# Side-chain changes in a minibinder against a Rhodoplanes response regulator

The target was a two-component response regulator from Rhodoplanes sp. Z2-YC6860, possibly just one domain of the full protein.

Target sequence: MARVLAIDDDGAVCATVSAILERAGHQVVTAQNGRSGLKLLEADRFDLLLIDIFMPEMDGLETVRVLRGSKPELPIIVMSGATADQTSTPDYLSFGTKLGAVESLRKPFRPATLVEAVDRCLAGGG

Starting binder, 83 residues: PGYLEVLKQFVLAQGDPEADALVASMEEYAKKLREEGFSNEEIIKTLVRMIMLTLGGKIKQTEEDLLAMGRKAVAENPHADNQ

This is the structural model for those sequences.
Amino acid sequence: MARVLAIDDDGAVCATVSAILERAGHQVVTAQNGRSGLKLLEADRFDLLLIDIFMPEMDGLETVRVLRGSKPELPIIVMSGATADQTSTPDYLSFGTKLGAVESLRKPFRPATLVEAVDRCLAGGG
Amino acid sequence: PGYLEVLKQFVLAQGDPEADALVASMEEYAKKLREEGFSNEEIIKTLVRMIMLTLGGKIKQTEEDLLAMGRKAVAENPHADNQ
């Protein structure tokens, strides 16, 4: 069982991630912006970060950059919305990978896809 | 009407600029959760949390009020959301 932090400004995504991962036996904490997420990471231990990097102000990428310096061993899964998964748009998921993200996940996701990505990241970290 | 429609109509009735997007997300993710075998109660809790995270500062109802709304819809229409 892992303690997961999920950062996404979309409340529907936060609620859905919590439902899926809690049913799979994980603990989930959510934040709706990078600043709140960083405060939670300072106050508590987490085994995995799930974060949306596709935001108007690049708040998710800035959060990943900060964490690369302070928590280099924390596995990170980056999420992207439907517009970010097109080959003709900027590939922020690839950029997140260059900053140390372990995997990427496209929204909207199926519950099984999310659980499998989390399980891979936790196993890879072990 | 089932719990999904009842909760969607509640959201739409608020007149909030985010209501249409929230309703679309509620429908999309409720479908995915049901396809993966989530119970009515699990889905209701998820939908109510979506509402509270998106509109919680803008509505009078508490999380428990909305849970009661969804649970009442299940009791009154037990098969409406099974497809």

The site on the target had two main parts. One was a helix bearing small residues (Gly11, Ala12, Ala15, Thr16, Ala19), followed by Ile20 and Arg23. The other ran from the Lys107–Arg110 loop into Pro111 and Ala112. The binder faced them with helices 2 and 3 and the connecting loop.

Every structure, gain, loss and neutral result described here was estimated by computation rather than measured. Each mutant was made from, and compared with, the best design so far, called the parent.

## 1. E36Q

E36Q was predicted to impair binding severely. Glu36, on binder helix 2, had rested against the target's Pro111, whereas the mutant could not be placed reliably. Glutamine is similar in size but neutral, so the negative charge may have mattered at this arginine-bearing site.

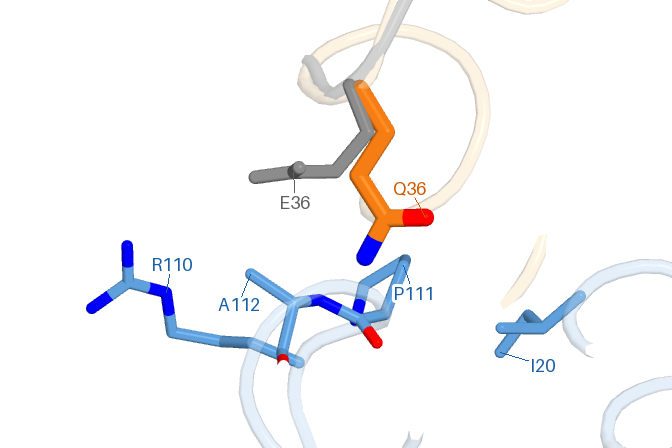
E36Q overlaid on the parent's pose near target Arg110, Pro111 and Ala112, with the old side chain gray, the new one orange and target residues blue. Only one of the repeated predictions is pictured each time, with dashes for its possible hydrogen bonds; the text counts only contacts that most of the models share.

## 2. E36M

The E36M mutant underperformed badly in silico and gave no dependable model of the complex. Methionine might seem a natural partner for the target's Pro111 ring, but a nonpolar chain apparently could not stand in for the acid.

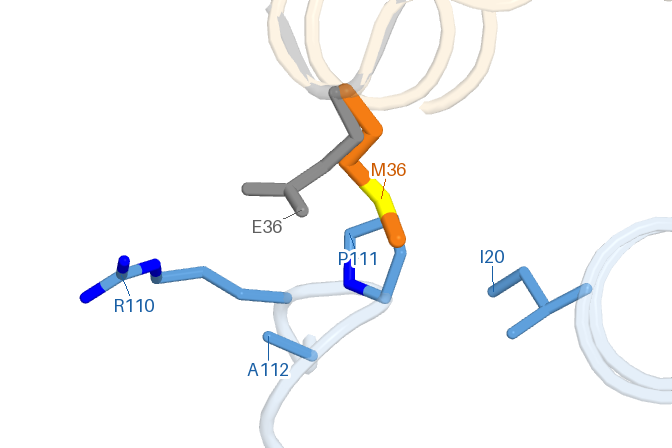
E36M overlaid on the parent's pose near target Ile20, Arg110 and Pro111.

## 3. K32Y

With K32Y, the modelled interface improved. Lys32, on binder helix 2, had touched only the target's Pro108, while tyrosine lay along Pro108, Phe109, Arg110 and Pro111. Its flat, polar-tipped ring probably suited this proline-rich stretch, and the swap also removed a positive charge near Arg110. This mutant became the parent.

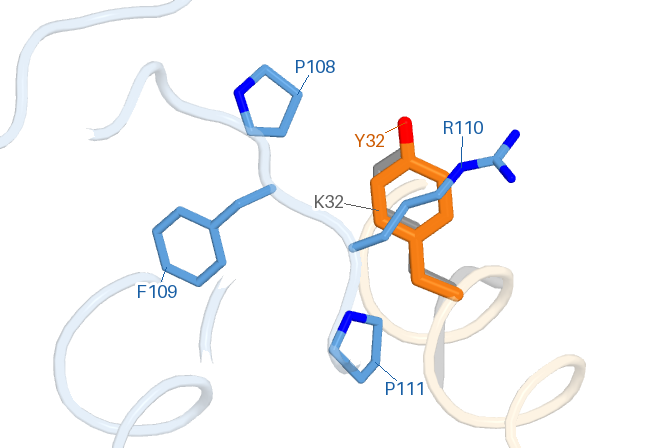
K32Y beside target Pro108, Phe109, Arg110 and Pro111.

## 4. E36R

E36R was predicted to destabilize the complex greatly. Where the binder's glutamate had met target Pro111, arginine yielded no trustworthy arrangement. Charge reversal near the target's arginines was a plausible cause, consistent with the earlier losses on removing this acid.

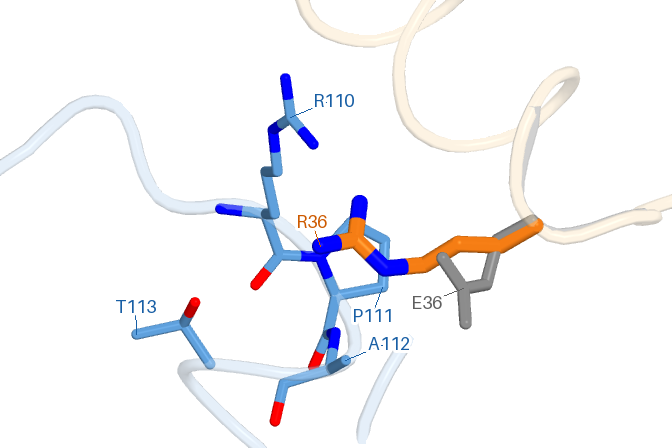
E36R overlaid on the parent's pose near target Arg110, Pro111 and Ala112.

## 5. L22V

The modelled interface deteriorated sharply with L22V. Neither leucine nor valine at this helix 2 position kept steady contact with the target, and binder Leu53 even gained a contact with target Ala15. The contacts did not explain the loss. Valine, shorter and less suited to helices, may have disturbed the binder's own fold.

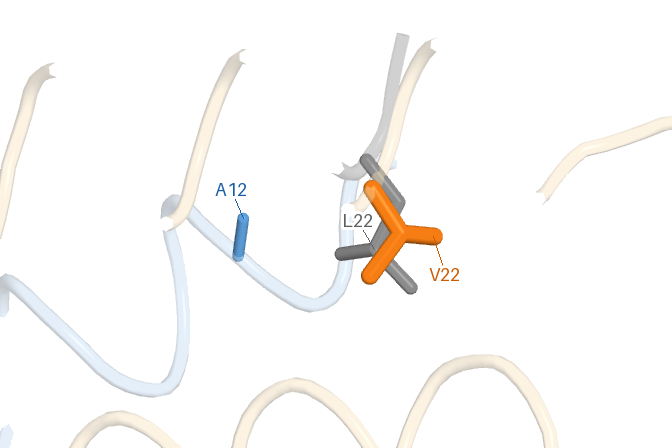
L22V shown with target Ala12.

## 6. M50R

M50R was predicted to be very harmful. Met50, on binder helix 3, had covered the target's Ala12 and Ala15, and the arginine mutant found no convincing pose. Alanine methyl groups offer nothing to offset a buried charge, which may explain the result.

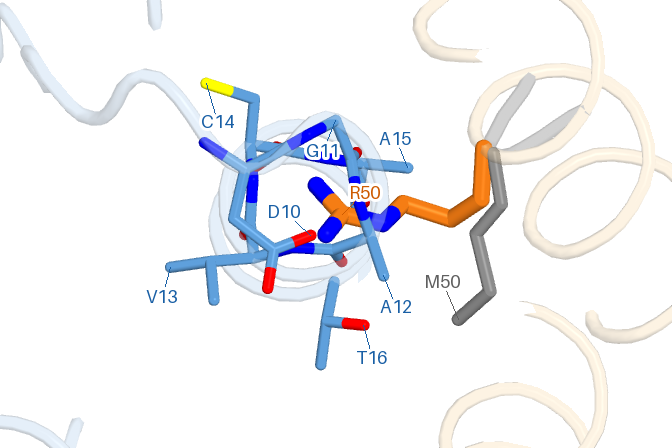
M50R overlaid on the parent's pose near target Ala12, Ala15 and Thr16.

## 7. T46Y

Binding was predicted to be heavily impaired by T46Y. The small Thr46 of binder helix 3 had sat against target Ala15 and Ala19, but with tyrosine the binder's position became uncertain. The helices probably approached too closely here to admit a large ring.

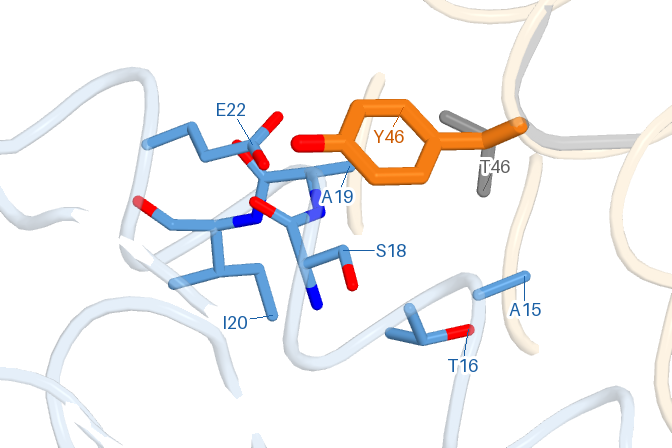
T46Y overlaid on the parent's pose near target Ala15, Thr16 and Ala19.

## 8. Y32F

Y32F underperformed the parent by a wide margin in silico. Binder Tyr32 had spanned target Pro108 through Pro111, yet removing only its hydroxyl left no reliable pose. A ring alone was evidently insufficient. The parent showed no hydrogen bond from that hydroxyl, so the contacts left its role unexplained.

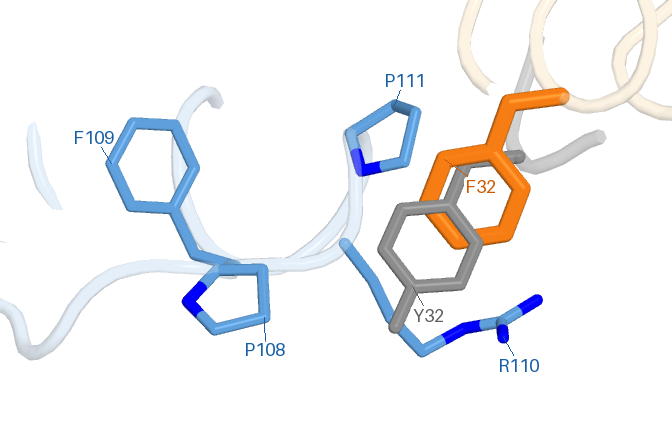
Y32F beside target Pro108, Phe109, Arg110 and Pro111.

## 9. Y29K

Y29K was predicted to destabilize the complex. Tyr29, on binder helix 2, had linked the two parts of the site through target Thr16, Pro108 and Phe109, whereas lysine reached only Ala12.

Its neighbours shifted too. Binder Glu28 lost target Pro108, and binder Tyr32 gave up its packing against target Phe109 and Arg110, instead touching Thr16 and hydrogen-bonding to the Phe109 backbone. Binder Arg49 gained target Ser18. The ring at position 29 seemed to have helped seat the whole helix.

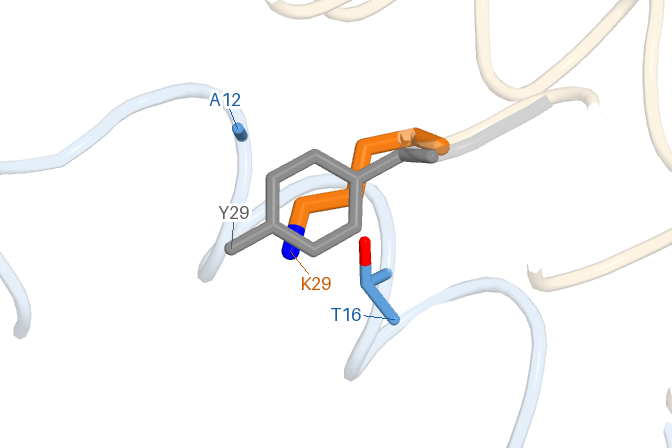
Y29K near target Ala12 and Thr16, with the parent overlaid on the mutant's pose.

## 10. E28V

The E28V mutation was predicted to be helpful. Both glutamate and valine at this position on binder helix 2 lay against target Pro108. The gain therefore probably came from better-matched chemistry, since a compact hydrocarbon can cover a proline ring without the cost of drawing a charge away from water. The mutant, which also carried K32Y, became the parent.

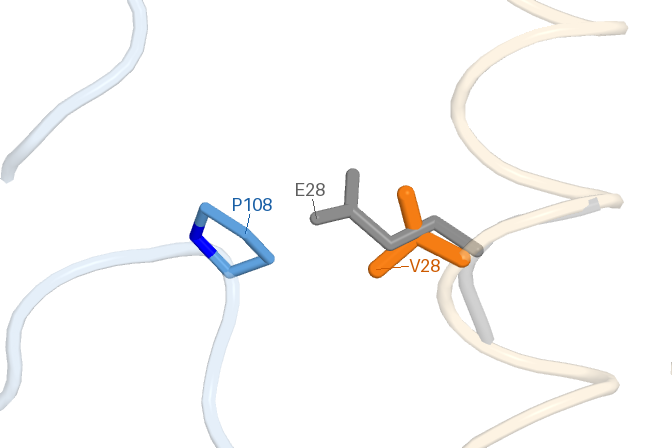
E28V beside target Pro108.

## 11. E42I

E42I was predicted to impair binding. Glu42, on binder helix 3, had formed a salt bridge with target Arg23, while isoleucine made no lasting contact. The binder's loop also lost the hydrogen bond from the Gly37 backbone to target Arg23, and the contact of Phe38 with target Ala19. The acid may have held the arginine in place for the loop.

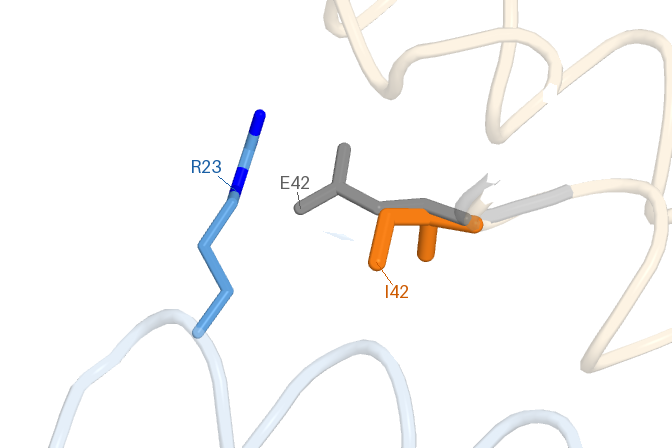
E42I beside target Arg23.

## 12. E36D

E36D was predicted to be harmless, though no better than the parent, which was retained. Aspartate kept the contact with target Pro111 and added a salt bridge to target Arg23. Of the replacements tried at binder position 36, only this one preserved both the negative charge and the predicted binding, suggesting that charge mattered more than length.

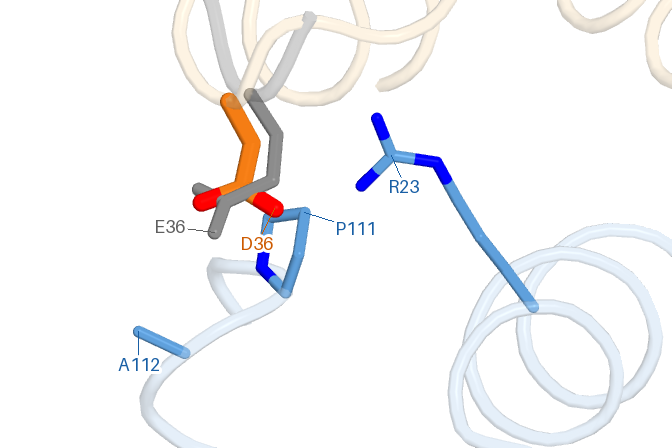
E36D with target Arg23, Pro111 and Ala112.

## 13. M50H

With M50H, the modelled interface deteriorated greatly. Like the binder's methionine, histidine touched target Ala12 and Ala15, and it added hydrogen bonds to the Ala12 backbone and to Thr16. Those bonds may not have repaid the cost of burying a rigid, polar ring. Extra contacts need not make a better design.

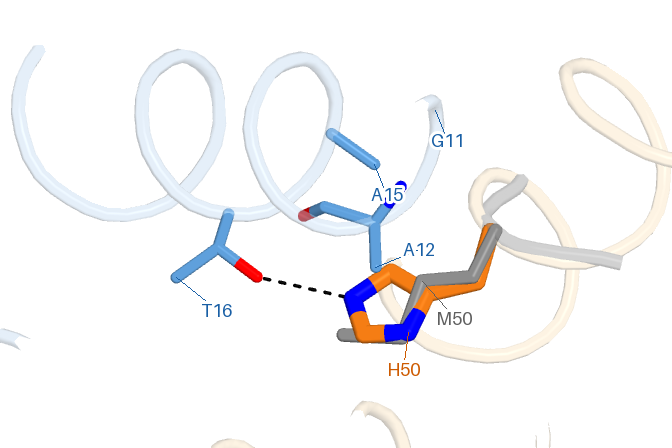
M50H with target Gly11, Ala12, Ala15 and Thr16.

## 14. M50K

M50K was predicted to be strongly destabilizing, and no credible pose replaced the one in which binder Met50 covered target Ala12 and Ala15. Lysine is flexible like methionine but ends in a charge. Together with arginine and histidine, it suggested that this patch preferred a nonpolar partner.

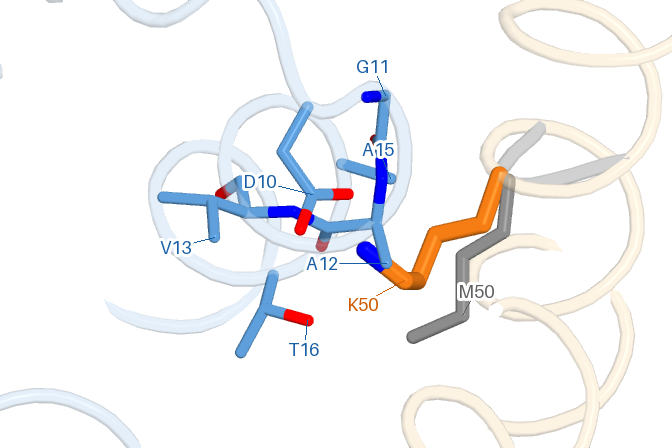
M50K overlaid on the parent's pose near target Ala12, Ala15 and Thr16.

## 15. F38Y

The modelled interface was about as good with F38Y as without it, so the parent stayed. Phe38, in the binder's loop, had contacted target Ala19, Ile20 and Arg23, and tyrosine exchanged Ala19 for Pro111. Binder Glu36 gained a hydrogen bond to the target's Ala112 backbone, while binder Lys31 came near the like-charged target Arg110. These gains and costs may have cancelled.

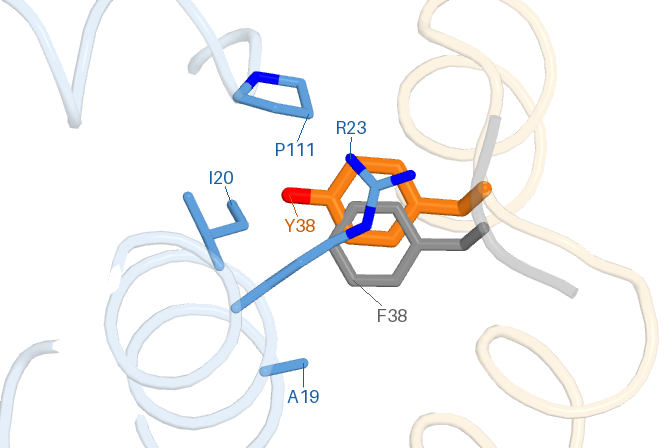
F38Y among target Ala19, Ile20, Arg23 and Pro111.

## 16. Y32D

Y32D was predicted to do great harm. In place of tyrosine's broad contact from target Pro108 to Pro111, aspartate only grazed Pro111, and binder Tyr29 lost target Phe109. Although opposite in charge to the target's Arg110, aspartate was probably too short to cover this loop.

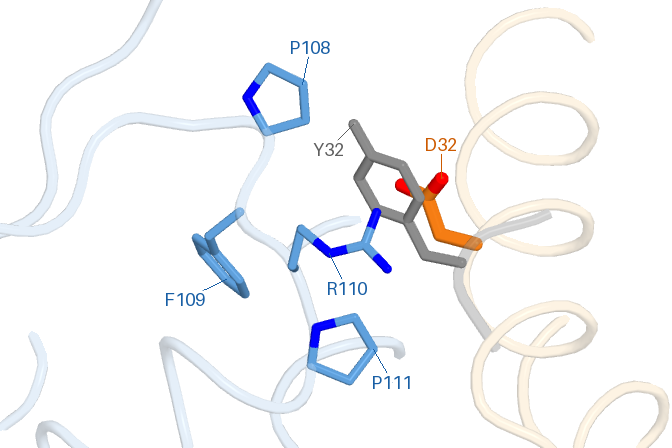
Y32D beside target Pro108, Phe109, Arg110 and Pro111.

## 17. Y29H

In silico, Y29H underperformed markedly. Histidine kept tyrosine's contact with target Thr16 but lost Pro108 and Phe109, while binder Thr46 gained contact with target Thr16. As with lysine, the likely problem was that position 29 no longer reached the target's loop.

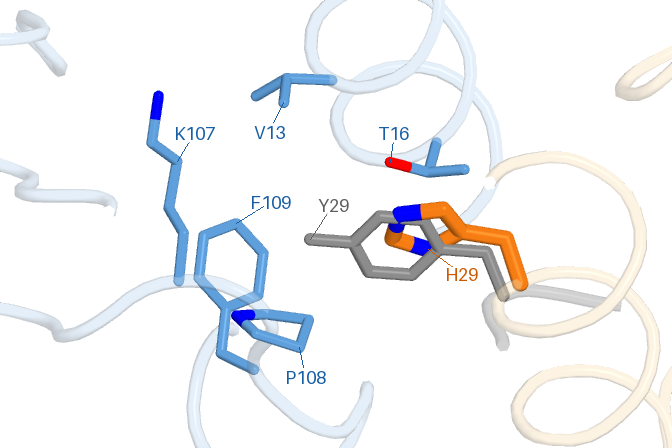
Y29H with target Thr16, Lys107, Pro108 and Phe109.

## 18. E35D

E35D was predicted to leave binding essentially unchanged and was not carried forward. Glu35, on binder helix 2, had formed a salt bridge with target Arg110, and aspartate did the same. The arginine's flexibility presumably accommodated the shorter acid.

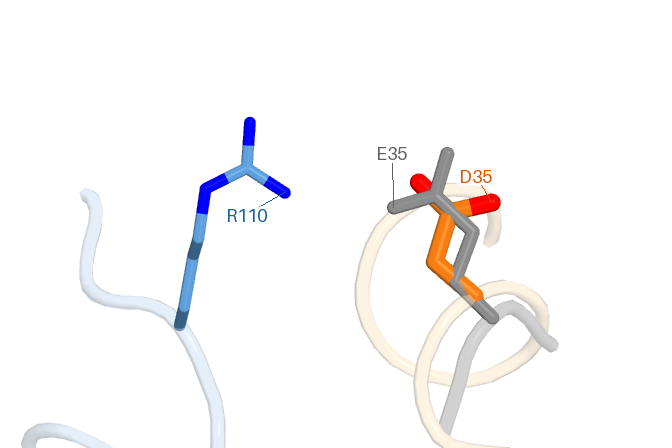
E35D beside target Arg110.

## 19. R49Y

R49Y was predicted to destabilize the complex severely. Arg49, on binder helix 3, had leaned on target Ala15. Tyrosine retained that contact and added a hydrogen bond to target Thr30, so the contacts did not account for the loss.

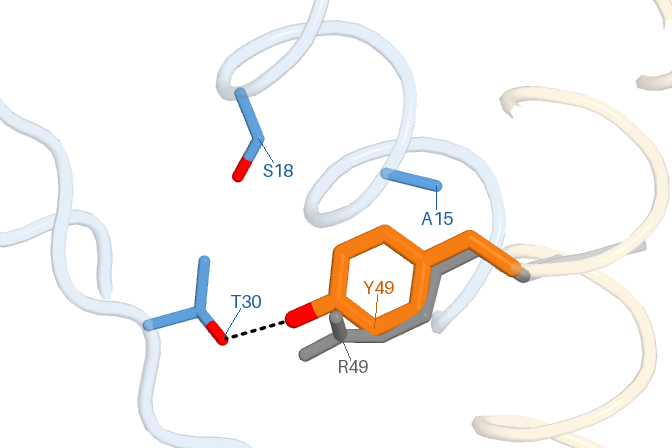
R49Y with target Ala15, Ser18 and Thr30.

## The final design and what the target favors

The best design was E28V/K32Y. It far outperformed the starting binder in silico, and its interface was modelled with confidence.

Final sequence: PGYLEVLKQFVLAQGDPEADALVASMEVYAKYLREEGFSNEEIIKTLVRMIMLTLGGKIKQTEEDLLAMGRKAVAENPHADNQ

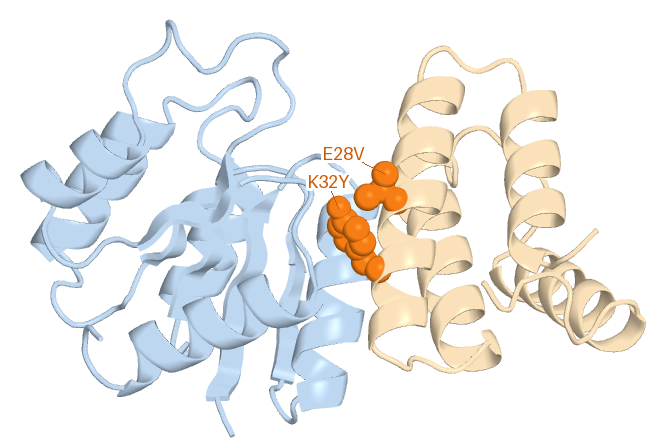
The final complex, with the target pale blue, the binder pale orange and the side chains of Val28 and Tyr32 as orange spheres.

Against the target's Pro108–Pro111 stretch, the predictions favored tyrosines at binder positions 29 and 32, with a compact nonpolar valine at 28. Even phenylalanine was a poor substitute at 32. Along the target's alanine-rich helix, they favored keeping the binder's small Thr46, nonpolar Met50 and Arg49. Binder Leu33 and an aromatic ring at 38, either phenylalanine or tyrosine, covered target Ile20.

Around target Arg23 and Arg110, the predictions favored acids: glutamate at binder position 42, and either glutamate or aspartate at 35 and 36. They argued against removing the negative charge at 36 or 42, placing tyrosine at 46 or 49, putting polar or basic side chains at 50, and replacing Leu22 with valine, even though it made no steady contact with the target.